The target is a bacterial acylphosphatase, with this sequence: MAKRFVVYGRVQGVGFRYFTWKEAEKIGIKGTVRNCVDGSVEIVAEGNDEQLQDFYNWLKVGPRTASVKRVLEDYIENKRYSDFSIIHR

The starting design is a helical minibinder of 89 residues: QNLSEEEREKEIRYQEAKEQLKALKKILKKRAKNSGSKEFKKYADEQMMNMDMLLDKLERSKENSEKEEHAVELAFDLMNGIRRILKEQ

The binding site centres on a target helix carrying F16, R17, Y18, F19, W21 and K22. Around it lie three stretches of target loop: G13 to G15, which lead into the helix, R64 and T65 on one flank, and F84, S85, I86 and H88 on the other. The binder meets this surface with its second and third helices.

Each round makes one or more replacements in the parent sequence, meaning the best design so far. All structures and binding changes here are computed, reflecting how a structure prediction model rates each variant's interface, and none is measured.

What happens with R to D at position 84, in the binder's third helix? The result is a predicted loss. Binder R84 rests against target R10 despite their like charges, while D84 forms a salt bridge with it. That looks like better chemistry, so the contacts do not explain the loss, and R84 stays.

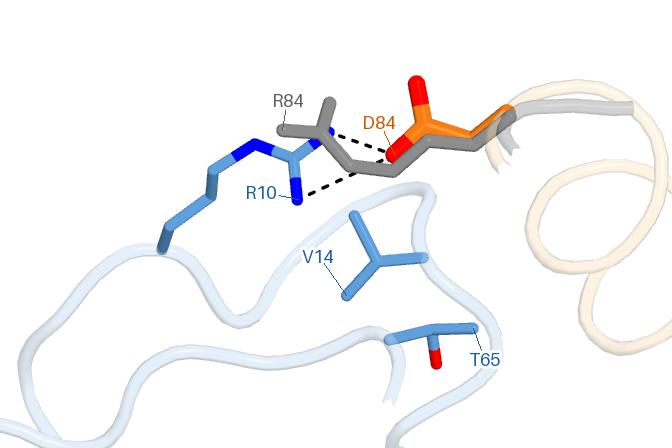
R to D at binder position 84, with the old side chain in gray, the new one in orange and target R10, V14 and T65 in blue. Here and below, any dashes link polar atoms that lie close in one sampled model; some don't hold up in repeat predictions, and the text doesn't count them.

How about D to N at position 77? This is predicted to destabilize the complex severely. Binder D77 sits where the target helix begins, hydrogen bonding to the backbone of F16, R17 and Y18 and forming a salt bridge with R17. Exposed backbone NH groups at the start of a helix welcome oxygen acceptors, and asparagine's amide may fit them poorly. That is only an inference, since the variant cannot be placed reliably on the target.

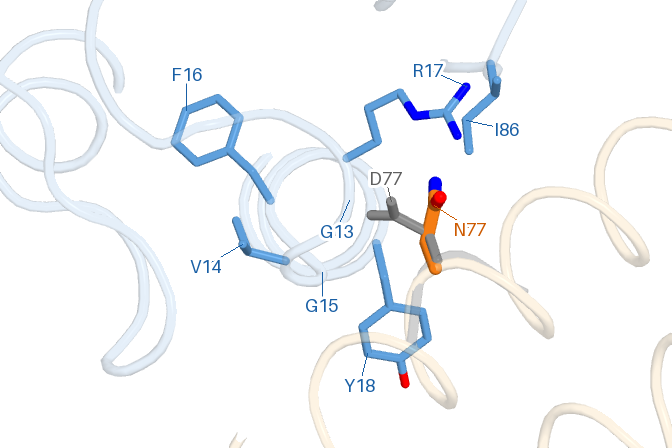
D to N at position 77, laid onto the parent's pose beside target G13 to Y18 and I86.

What does N to D at position 80 do, one turn along the same helix? It brings a predicted gain and joins the parent sequence. Both side chains lie against target G13, and elsewhere binder H70 gains a hydrogen bond to target W21. A negative charge may suit this arginine-rich site, though the local contacts show no clear cause.

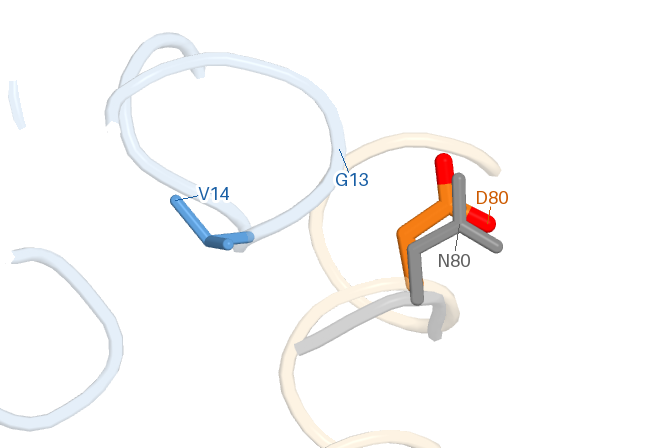
N to D at position 80, next to target G13 and V14.

What comes of combining M to L at position 53, E to Q at position 73 and L to F at position 74? The predicted effect is strongly negative. In the parent, binder M53 and L74 both cover target Y18 and W21, while binder E73 touches target I86 and hydrogen bonds to H88. The variant has no dependable modelled position, and this round cannot assign blame to any one replacement.

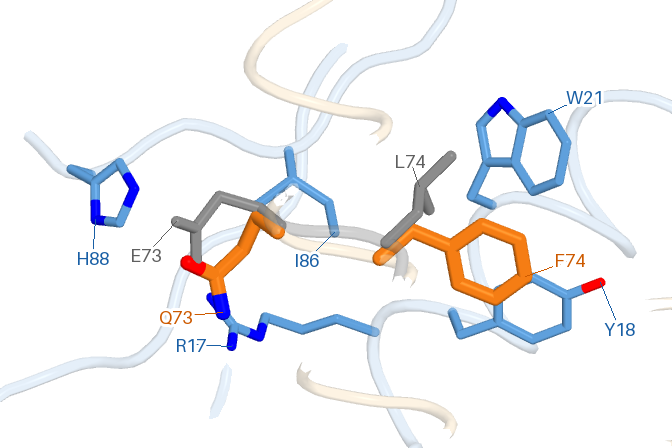
L to F at position 74 and E to Q at position 73, overlaid on the parent's pose near target R17, Y18, W21, I86 and H88.

Does Q to N at position 47 matter? Predicted binding is about the same, so the parent keeps Q47. Either amide on the second helix only grazes target F19. A salt bridge appears between binder E39 and target R64, without evident benefit.

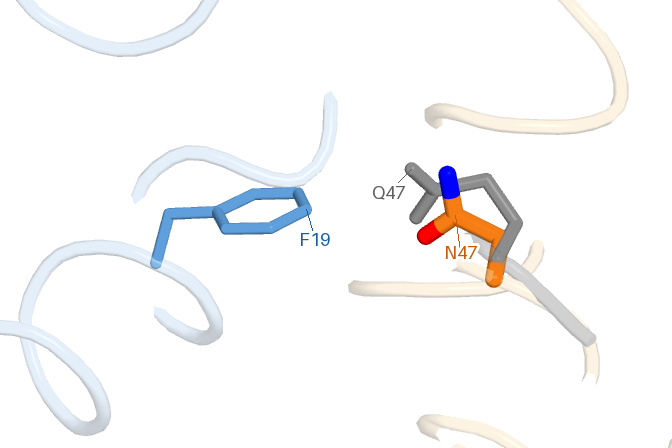
Q to N at position 47, beside target F19.

What about H to E at position 70, in the third helix? The variant is a far poorer predicted binder. H70 nestles against target W21, S85 and I86, hydrogen bonding to W21 and the I86 backbone, whereas glutamate keeps only the S85 contact. New contacts elsewhere, including a salt bridge from binder K67 to target D83, do not compensate. One plausible reason is that a carboxylate cannot donate a hydrogen bond to the target backbone.

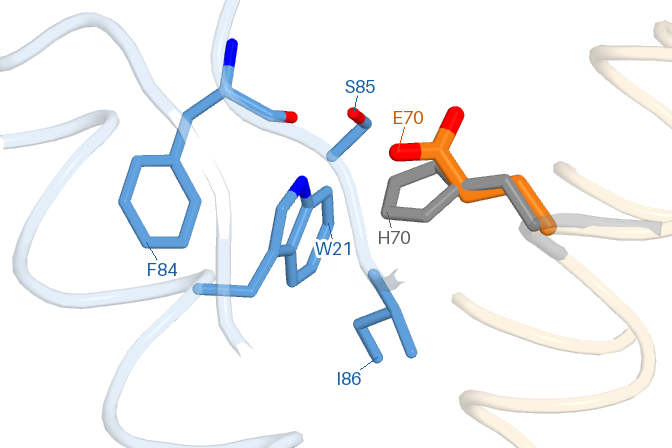
H to E at position 70, among target W21, F84, S85 and I86.

How does G to A at position 81 fare? It is predicted to be advantageous and is carried forward. Glycine only brushes target G13 to G15 and T65, while alanine's methyl group settles against T65. Binder Y43 also gains contact with target R64, and binder R84 with target T65, although a backbone hydrogen bond between binder D77 and target G15 is lost. Alanine probably fills a small gap, and it may also steady the helix.

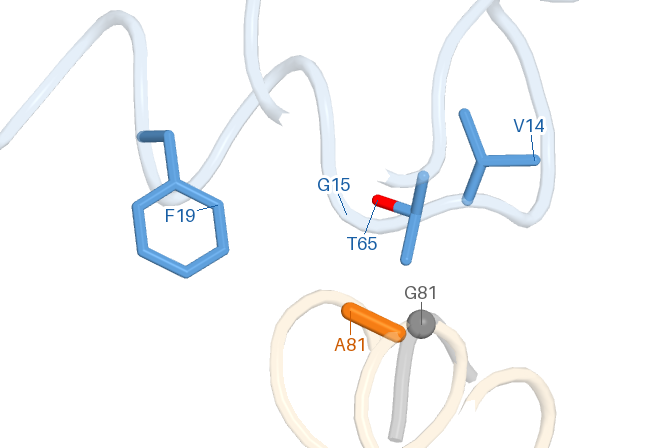
G to A at position 81, near target V14, G15, F19 and T65.

What does L to F at position 74 do alone? It causes a large predicted loss. Leucine sits among target Y18, W21 and I86, and phenylalanine reaches these plus R17. But the binder's neighbouring contacts suffer: H70 leaves target W21, E73 loses its salt bridge to target R17, and D77 its bond to the target F16 backbone. The ring seems too bulky for this spot.

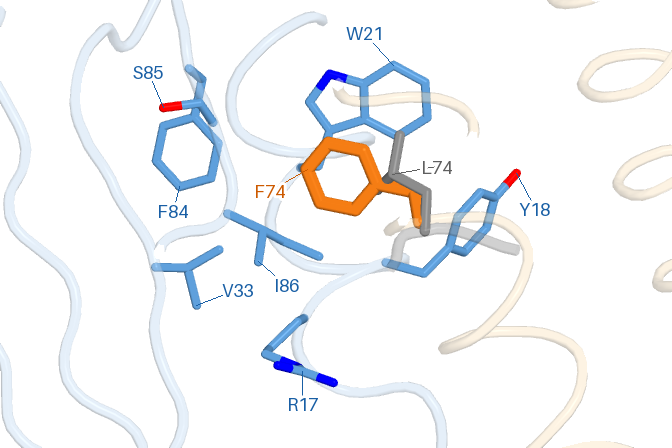
L to F at position 74, with target residues including R17, Y18, W21 and I86.

And E to M at position 73, together with L to V at position 78 and D to H at position 80? The set is predicted to be very damaging, and no trustworthy arrangement of the complex emerges. It removes the charge that pairs with target R17, shortens the leucine lying on target Y18 and F19, and puts a ring beside target G13. Any of these could contribute.

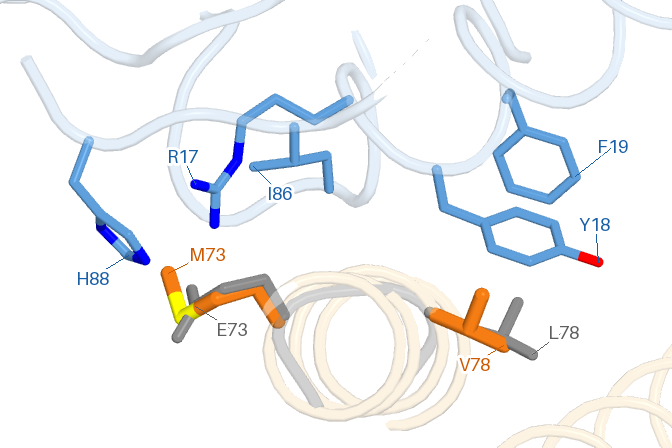
E to M at position 73 and L to V at position 78, laid onto the parent's pose near target R17, Y18, F19, I86 and H88.

What follows from H to Q at position 70? It is predicted to be tolerated, with no gain to displace H70. Glutamine gives up the contact with target W21, and binder E73 loses its salt bridge, but the contacts with target S85 and I86 survive, including the backbone hydrogen bond. Since glutamine can donate that bond and the similarly sized glutamate cannot, a donor looks valuable here.

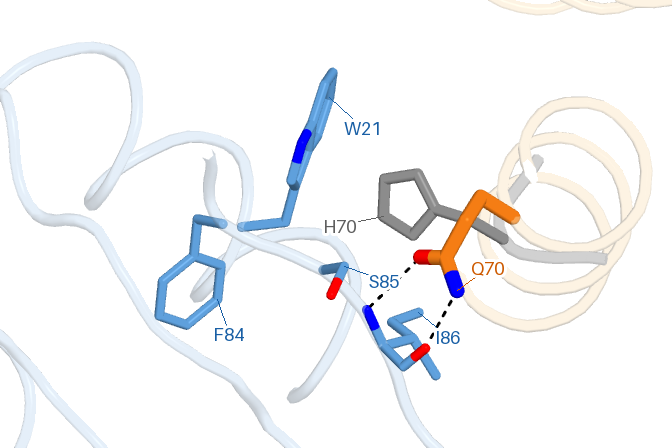
H to Q at position 70, among target W21, F84, S85 and I86.

Does E to S at position 39 make a difference? The predicted effect is neutral, and the parent stands. On the second helix, E39 only skims target R64 and serine makes no lasting contact, so there appears to be little to lose.

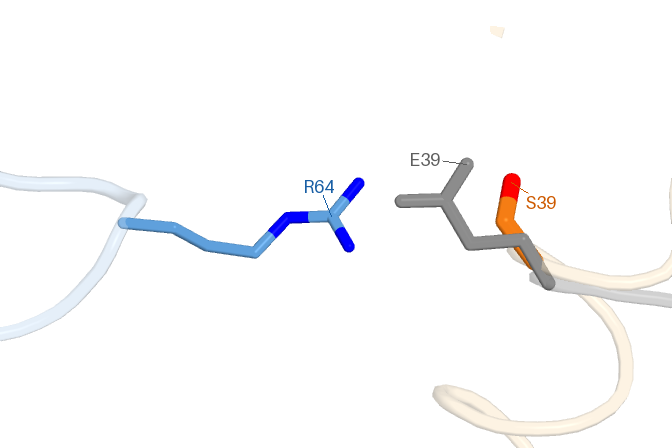
E to S at position 39, near target R64.

What if L to Y at position 54, E to L at position 73 and L to F at position 74 arrive together? A large predicted loss follows, with no reliable placement of the binder. Two leucines that touch target Y18 become bulky aromatics, and target R17 loses a charged partner. F74 was already damaging alone in the predictions, so the part played by the other two is unknown.

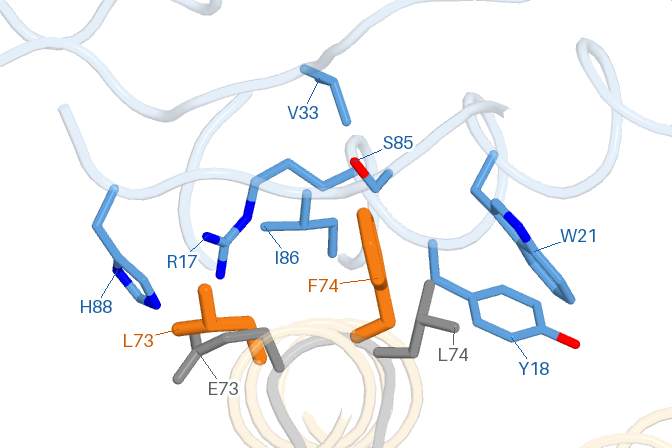
L to F at position 74 and E to L at position 73, overlaid on the parent's pose with target residues including R17, Y18, W21 and I86.

How does D to S at position 77 turn out? Predicted binding holds about level, and D77 stays for now. Serine loses the salt bridge to target R17, yet hydrogen bonds to the backbone of target G15 and Y18 and rests against Y18. A negative charge is evidently not required, so asparagine's trouble may lie in its shape or hydrogen bond geometry.

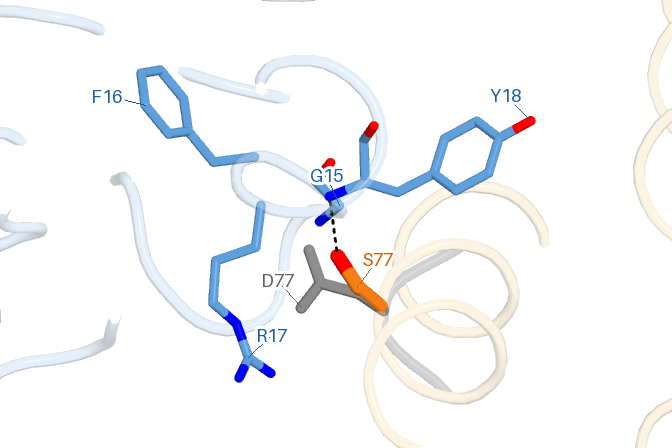
D to S at position 77, beside target G15, F16, R17 and Y18.

What is the effect of N to D at position 64? The prediction is essentially unchanged, and the replacement is not kept. This position lies in a binder loop, where neither side chain makes steady contact with the target.

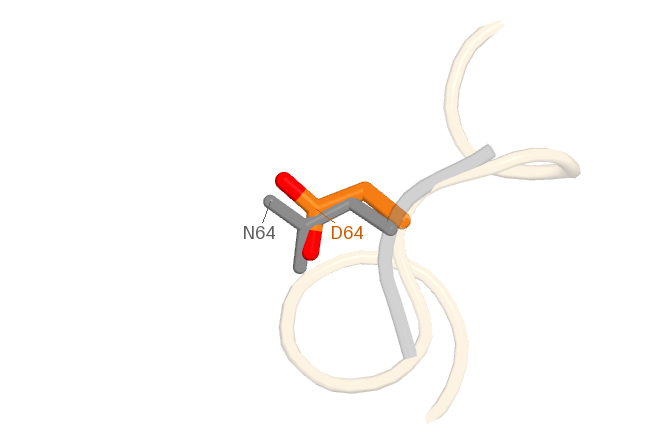
N to D at position 64, with no target residue close enough to draw.

What about H to V at position 70, E to S at position 73 and D to Q at position 80? Together they are predicted to destabilize the complex. Binder V70 and S73 touch only target I86, giving up the backbone hydrogen bond, the R17 salt bridge and contacts with W21, S85 and H88. Binder Q80 still meets target G13. The thinner contact along that flank is a plausible cause, but the replacements cannot be separated.

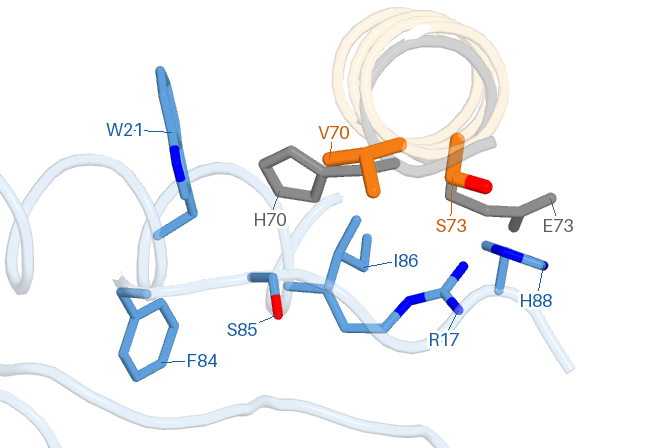
H to V at position 70 and E to S at position 73, near target R17, W21, F84, S85, I86 and H88.

Does E to D at position 73 change things? It yields neither a predicted gain nor a loss, so E73 remains. The shorter acid drops the salt bridge to target R17, but stays against target I86 and H88 and adds a hydrogen bond to H88. One polar contact may stand in for the other. Binder H70 also slips off target W21.

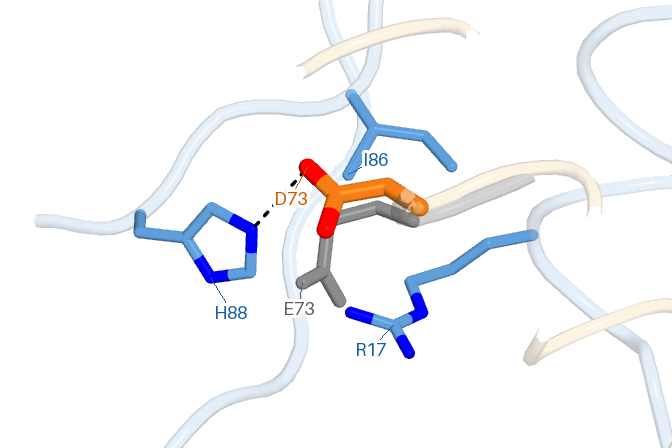
E to D at position 73, beside target R17, I86 and H88.

What happens with D to S at position 77, R to V at position 84 and L to I at position 86? The combination is predicted to stabilize the complex, and all three are kept. Binder S77 lies against target Y18 and hydrogen bonds to its backbone. Binder V84 keeps the contacts with target V14 and T65 without holding a positive charge near target R10, while binder position 86 has no steady contact before or after.

Elsewhere, binder E39 forms a salt bridge with target R64 and binder D80 reaches target V14, though binder H70 loses its packing against target I86. Since S77 alone was neutral, relief of charge repulsion by V84 is a tempting explanation. No variant isolates it, however, and D84 removed the same repulsion with a predicted loss, so valine's nonpolar surface or the combination itself may matter.

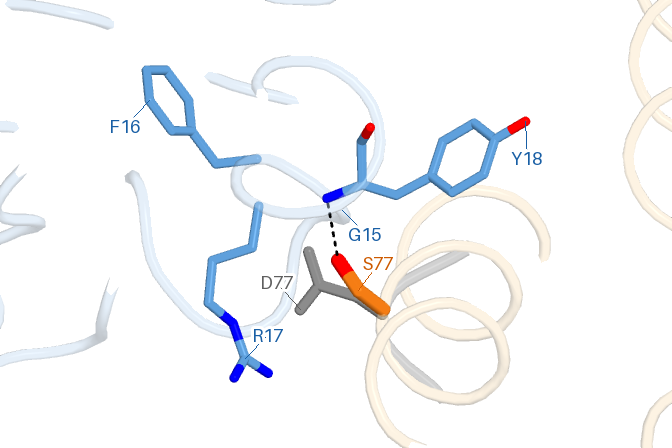
D to S at position 77, with target G15, F16, R17 and Y18.

That round gives the best design overall, a far better predicted binder than the start, carrying S77, D80, A81, V84 and I86: QNLSEEEREKEIRYQEAKEQLKALKKILKKRAKNSGSKEFKKYADEQMMNMDMLLDKLERSKENSEKEEHAVELAFSLMDAIRVIIKEQ

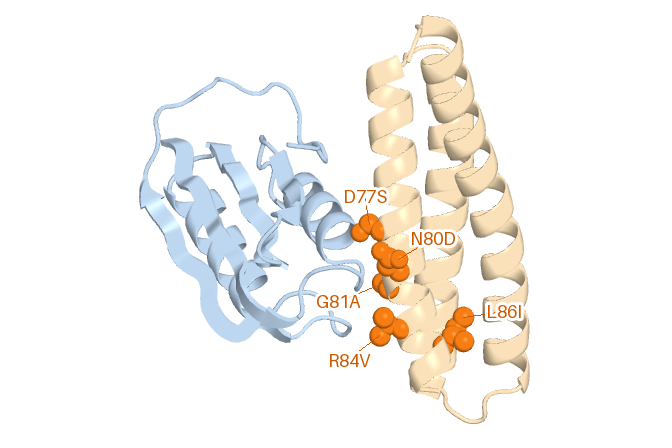
The whole final complex, with the target in pale blue, the binder in pale orange and side chains that differ from the start as orange spheres.

So what does this target want from a binder? The predictions favor a nonpolar patch over target Y18, F19 and W21, supplied by binder M53, L54, L74 and L78, with binder N50 hydrogen bonding to target Y18 and K22 alongside. They also favor side chains that bond to the target's backbone: histidine or glutamine at binder position 70, and aspartate or serine at 77. Either acid serves at position 73, beside target R17 and H88.

Further along the binder's third helix, the predictions prefer aspartate at 80 and alanine at 81, while valine at 84 is supported only as part of a combination. They argue against phenylalanine at 74, glutamate at 70, asparagine at 77 and aspartate at 84. On this surface, a close fit and well-placed hydrogen bonds to the backbone appear to count for more than an extra salt bridge.